# Mutations in a minibinder against phosphoribosyl-AMP cyclohydrolase

The binder covers a largely polar surface of phosphoribosyl-AMP cyclohydrolase, formed by short stretches of strand and neighbouring loops. Serines, threonines and backbone groups offer hydrogen bonds there, among arginines, histidines and tryptophans.

Target sequence: MTDTTYDNSTELDPRIAARLKRDAKGLVAAVIQQYDTREVLMVGYMNDEALRRTLTTGRVTFWSRSRQEYWRKGDTSGHVQYVKGVSLDCDGDALLVEVDQVGAACHTGKRSCFLEGGPLPVVEGHRPAEQ

The starting design is a helical minibinder of 94 residues: DKYRDKAIKLIGSEEYMERFFRMFREALGEDATYEEFYELYKTVAAGVDNEGDLESFQYIYQDNYLDSPEAARKFDKLFAAMIKRRKEYLKAQQ

All structures and changes in binding described here come from computation, not laboratory measurement. Each mutant is made from and compared with the baseline, the best design so far. Residues belong to the binder unless marked as the target's.

## Q to T at position 62

In helix 4, Q62 lies against target R67 and hydrogen-bonds to it. With threonine, predicted affinity rises, and the mutant becomes the baseline. T62 keeps these interactions and adds a backbone hydrogen bond to target S66, while P69 and A72 settle against the arginine. The shorter side chain may allow a closer fit around this target loop.

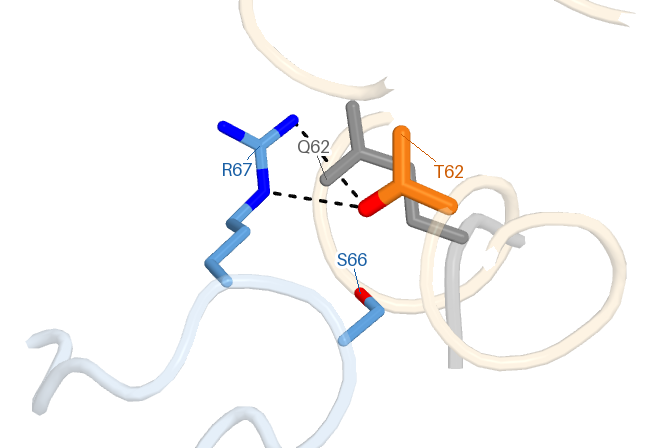
Q to T at position 62 beside target S66 and R67, with the old side chain gray, the new one orange and target residues blue. In every panel, a dashed line is a polar contact in that particular model; only those that persist from model to model count as bonds in the text.

## A to N at position 46

A46, in helix 3, only grazes target H107. Asparagine leaves computed binding about level and is not kept. It is similarly peripheral, which probably explains the indifference, although T62 gains a hydrogen bond to target S66.

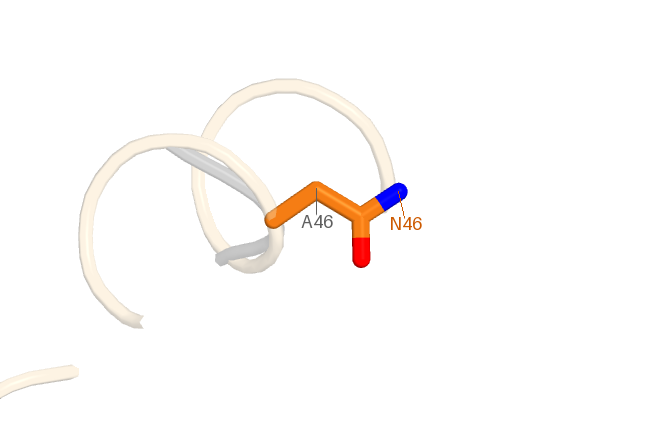
A to N at position 46, with no target residue near enough to show.

## Y to F at position 59

Y59, in helix 4, rests against target S64, R67, E69 and W71 and hydrogen-bonds to the glutamate. The phenylalanine mutant ranks worse, so tyrosine stays. Removing the hydroxyl costs that bond and the contact with target S64, and nothing appears to compensate.

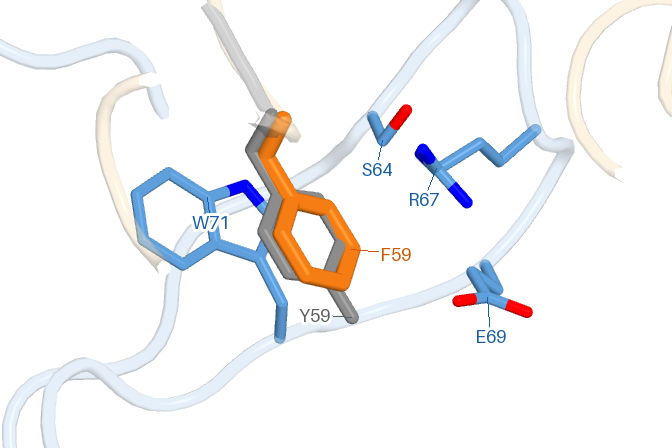
Y to F at position 59, among target S64, R67, E69 and W71.

## D to H at position 63

From helix 4, D63 hydrogen-bonds with target S64, R65 and S66, partly through their backbone. Computed binding goes down with histidine, and the baseline stands. H63 leans on target Y45 and R65 and keeps only a backbone hydrogen bond to the latter. A compact carboxylate probably suits this cluster of donors better than a bulky ring.

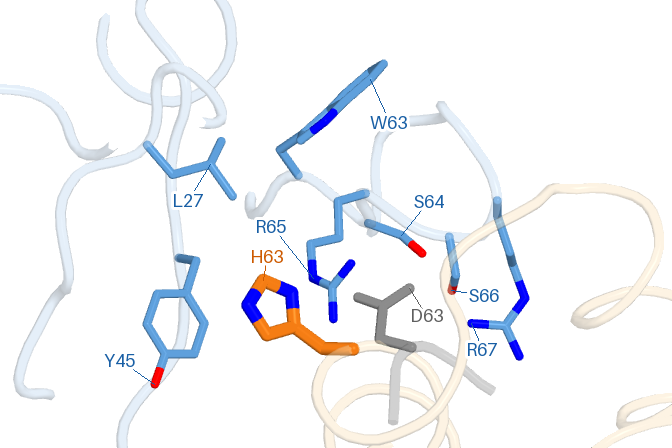
D to H at position 63, with target residues including Y45, S64, R65 and S66.

## Y to V at position 59

This mutation removes the ring that contacts target S64, R67, E69 and W71. Predicted affinity is essentially unchanged, and tyrosine is retained. V59 reaches only target R67 and W71, but neighbouring I60 now also meets the tryptophan, possibly offsetting the lost hydrogen bond to target E69.

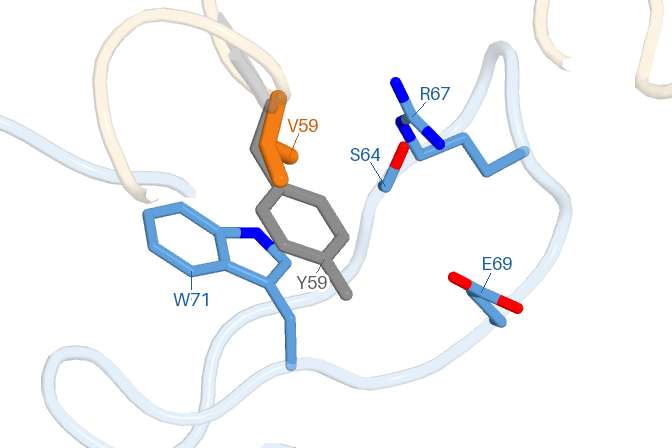
Y to V at position 59, beside target S64, R67, E69 and W71.

## E to G at position 51

In the baseline, loop residue E51 makes marginal contact with target H79 and G109. Glycine ranks slightly better and is carried forward. G51 merely brushes target H79, so the contacts do not explain the gain, though extra backbone freedom may help.

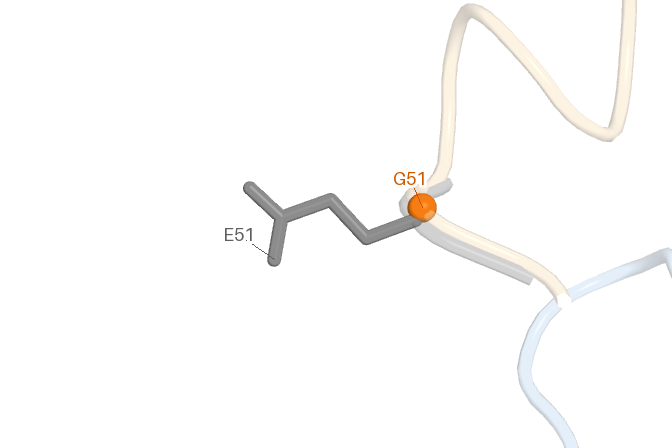
E to G at position 51, with no target residue close enough to appear.

## D to S at position 67

D67 sits in a loop at the fringe of target R65 and S66. Predicted affinity falls with serine, which is set aside. S67 skims only target S66, and E55 loses a hydrogen bond to target T76. Removing a negative charge near target R65 may contribute.

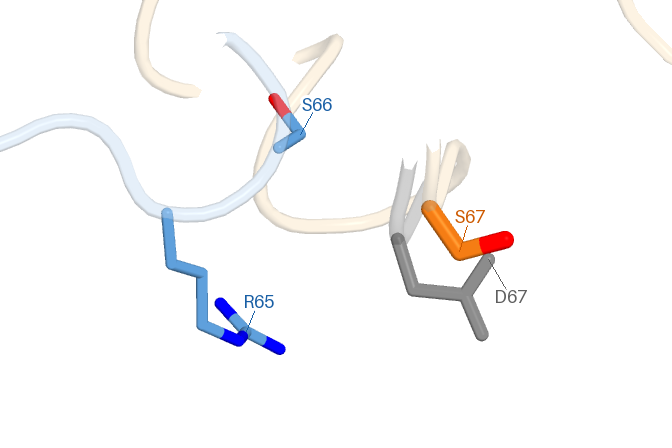
D to S at position 67, near target R65 and S66.

## T to D at position 43

T43, in helix 3, lies against target H107. With aspartate, computed binding goes up slightly, giving a new baseline. D43 keeps the contact and adds a hydrogen bond to the histidine, a plausible but modest benefit in this background.

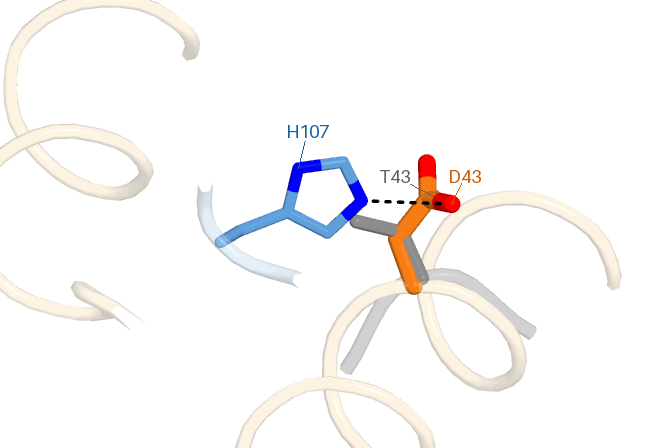
T to D at position 43, next to target H107.

## T to A at position 62

T62 now hydrogen-bonds to target S66 and R67 and rests against the arginine. Alanine ranks worse, and threonine remains. A62 scarcely reaches either residue, and P69 loses contact with target R67. New links from L66 and D67 to target R65 apparently cannot make up the difference.

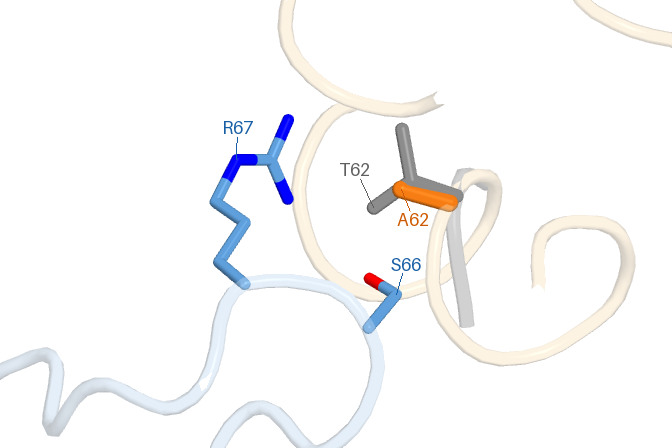
T to A at position 62, beside target S66 and R67.

## D to Q at position 76

D76, in helix 5, forms a salt bridge with target R67. The glutamine mutant ranks about the same and is not adopted. Q76 still touches the arginine, which exchanges its hydrogen bond with T62 for one with Q58, while D67 pairs with target R65. These rearrangements may balance the lost salt bridge.

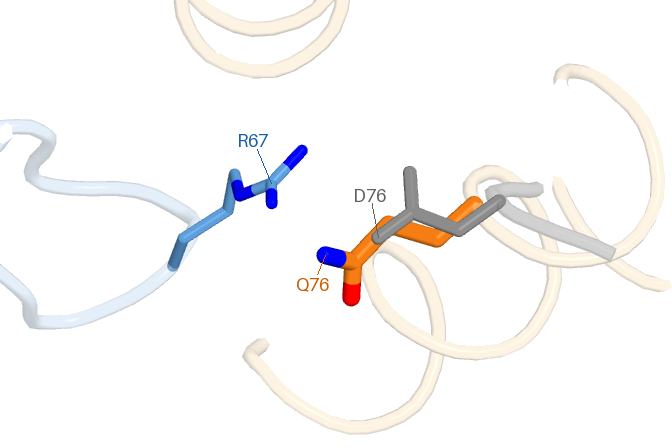
D to Q at position 76, with target R67.

## Y to M at position 59

Methionine replaces the tyrosine that spans target S64, R67, E69 and W71. Computed binding goes down, leaving the baseline in place. Like valine, M59 contacts only target R67 and W71, but I60 gains no contact this time, which may account for the difference.

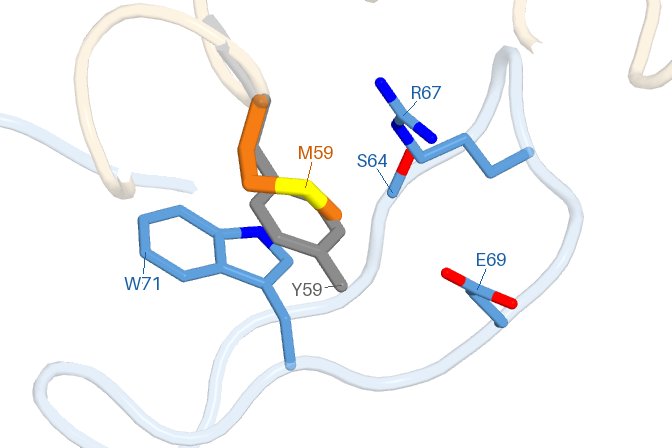
Y to M at position 59, among target S64, R67, E69 and W71.

## D to Y at position 67

In this baseline, D67 has only a glancing contact with target S66. Tyrosine ranks worse and is dropped. Y67 stays at the edge of target R65 and S66, while backbone hydrogen bonds from G51 to target H79 and from D63 to target S66 disappear. As with serine, the missing charge is a possible cause.

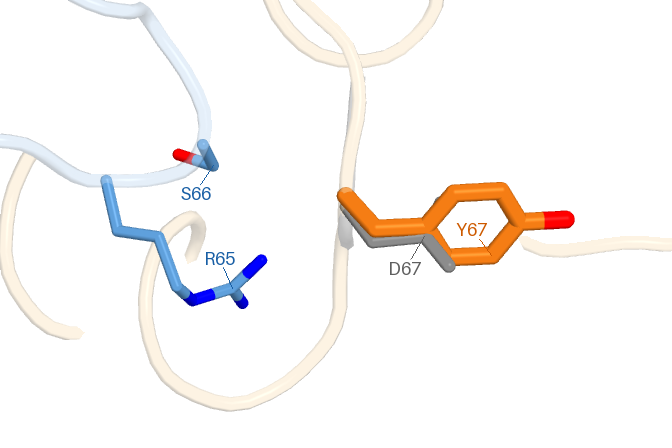
D to Y at position 67, near target R65 and S66.

## A to V at position 72

A72, in helix 5, touches target R67. Predicted affinity rises with valine, and this mutant becomes the baseline. V72 contacts both target S66 and R67, while target R65 gains a hydrogen bond with the L66 backbone and a salt bridge with D67. The larger side chain probably fills space beside the loop, although T62 and P69 no longer pack against target R67.

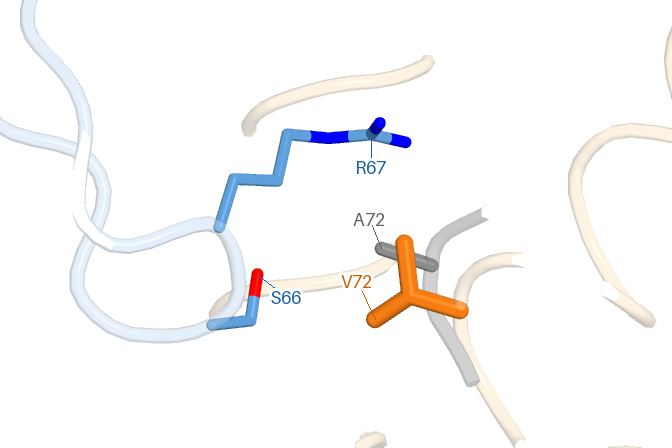
A to V at position 72, beside target S66 and R67.

## E to Q at position 55

E55, in helix 4, hydrogen-bonds to the backbone of target G74, T76 and S77 and to the hydroxyls of the latter two. Computed binding holds steady with glutamine, so glutamate stays. Q55 bonds to the backbone of target R72, G74, D75 and T76, and to the side chain of target S77. Hydrogen bonding seems to matter more here than charge.

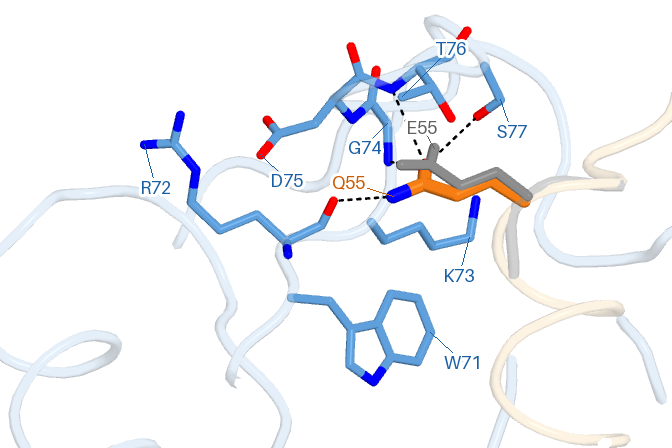
E to Q at position 55, along the target segment from W71 to S77.

## D to T at position 43

This reversion removes the aspartate that touches and hydrogen-bonds to target H107. Predicted affinity hardly moves, and D43 is retained. Threonine keeps the packing without the bond, suggesting that the bond's benefit is small and depends on the surrounding sequence.

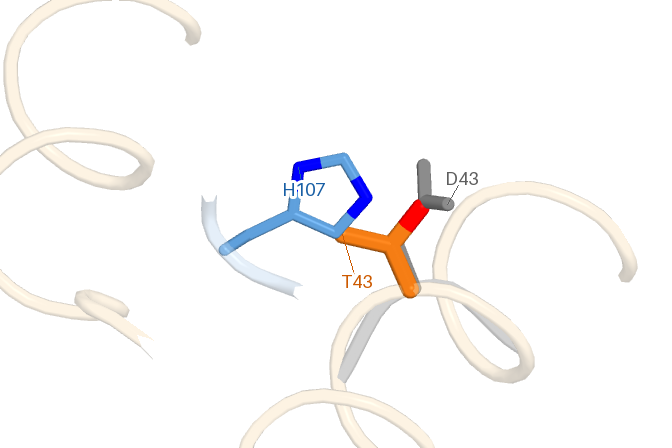
D to T at position 43, next to target H107.

## Y to M at position 59, with V72 present

Y59 still contacts target S64, R67, E69 and W71, hydrogen-bonding to the glutamate. Methionine again ranks worse and is not kept. It loses target S64 and E69 as before, and new hydrogen bonds from G52 and E55 apparently fail to compensate.

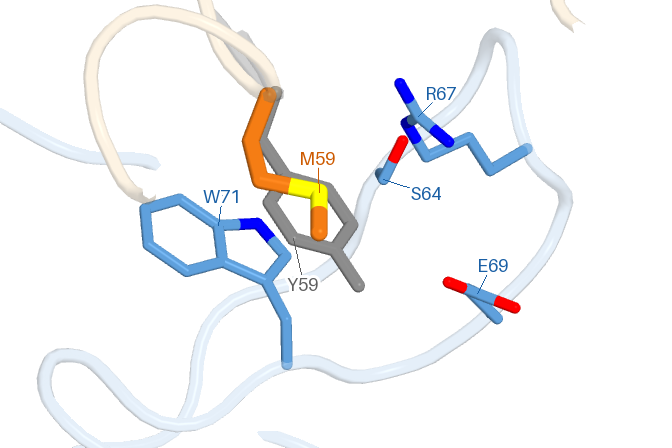
Y to M at position 59, with target S64, R67, E69 and W71.

## The final design and the target's preferences

The best design combines Q to T at position 62, E to G at position 51, T to D at position 43 and A to V at position 72. It ranks far better than the start, and its interface is predicted with confidence.

Final sequence: DKYRDKAIKLIGSEEYMERFFRMFREALGEDATYEEFYELYKDVAAGVDNGGDLESFQYIYTDNYLDSPEAVRKFDKLFAAMIKRRKEYLKAQQ

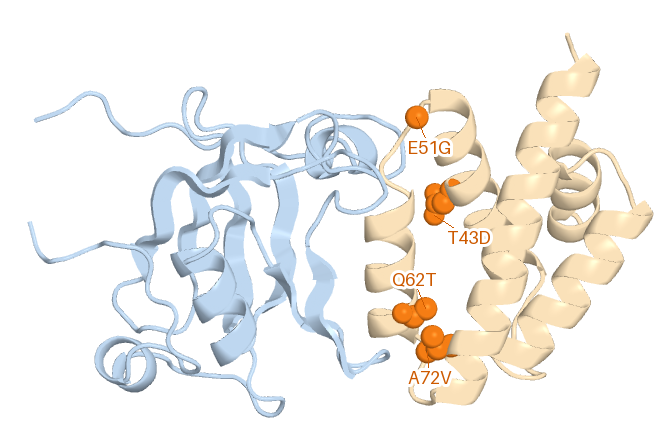
The final complex, with the target pale blue, the binder pale orange and side chains that differ from the start as orange spheres.

Helix 4 carries much of the modelled interface. Around target S64 to R67, the predictions favor aspartate at position 63, a short polar threonine at 62 and, from helix 5, a branched hydrophobic valine at 72. Tyrosine at 59 suits target E69 and W71, with valine about equal. Aspartate is preferred at 67, near target R65, whereas glutamine can replace the acid at 55 or 76.

Elsewhere, glycine at 51 helps slightly, and aspartate at 43 has at most a small edge. D53 forms a salt bridge with target K73, and S56 and F57 lie against target W71 and H107 respectively, but their importance is untested. The predictions disfavor phenylalanine or methionine at 59, alanine at 62, histidine at 63, and serine or tyrosine at 67.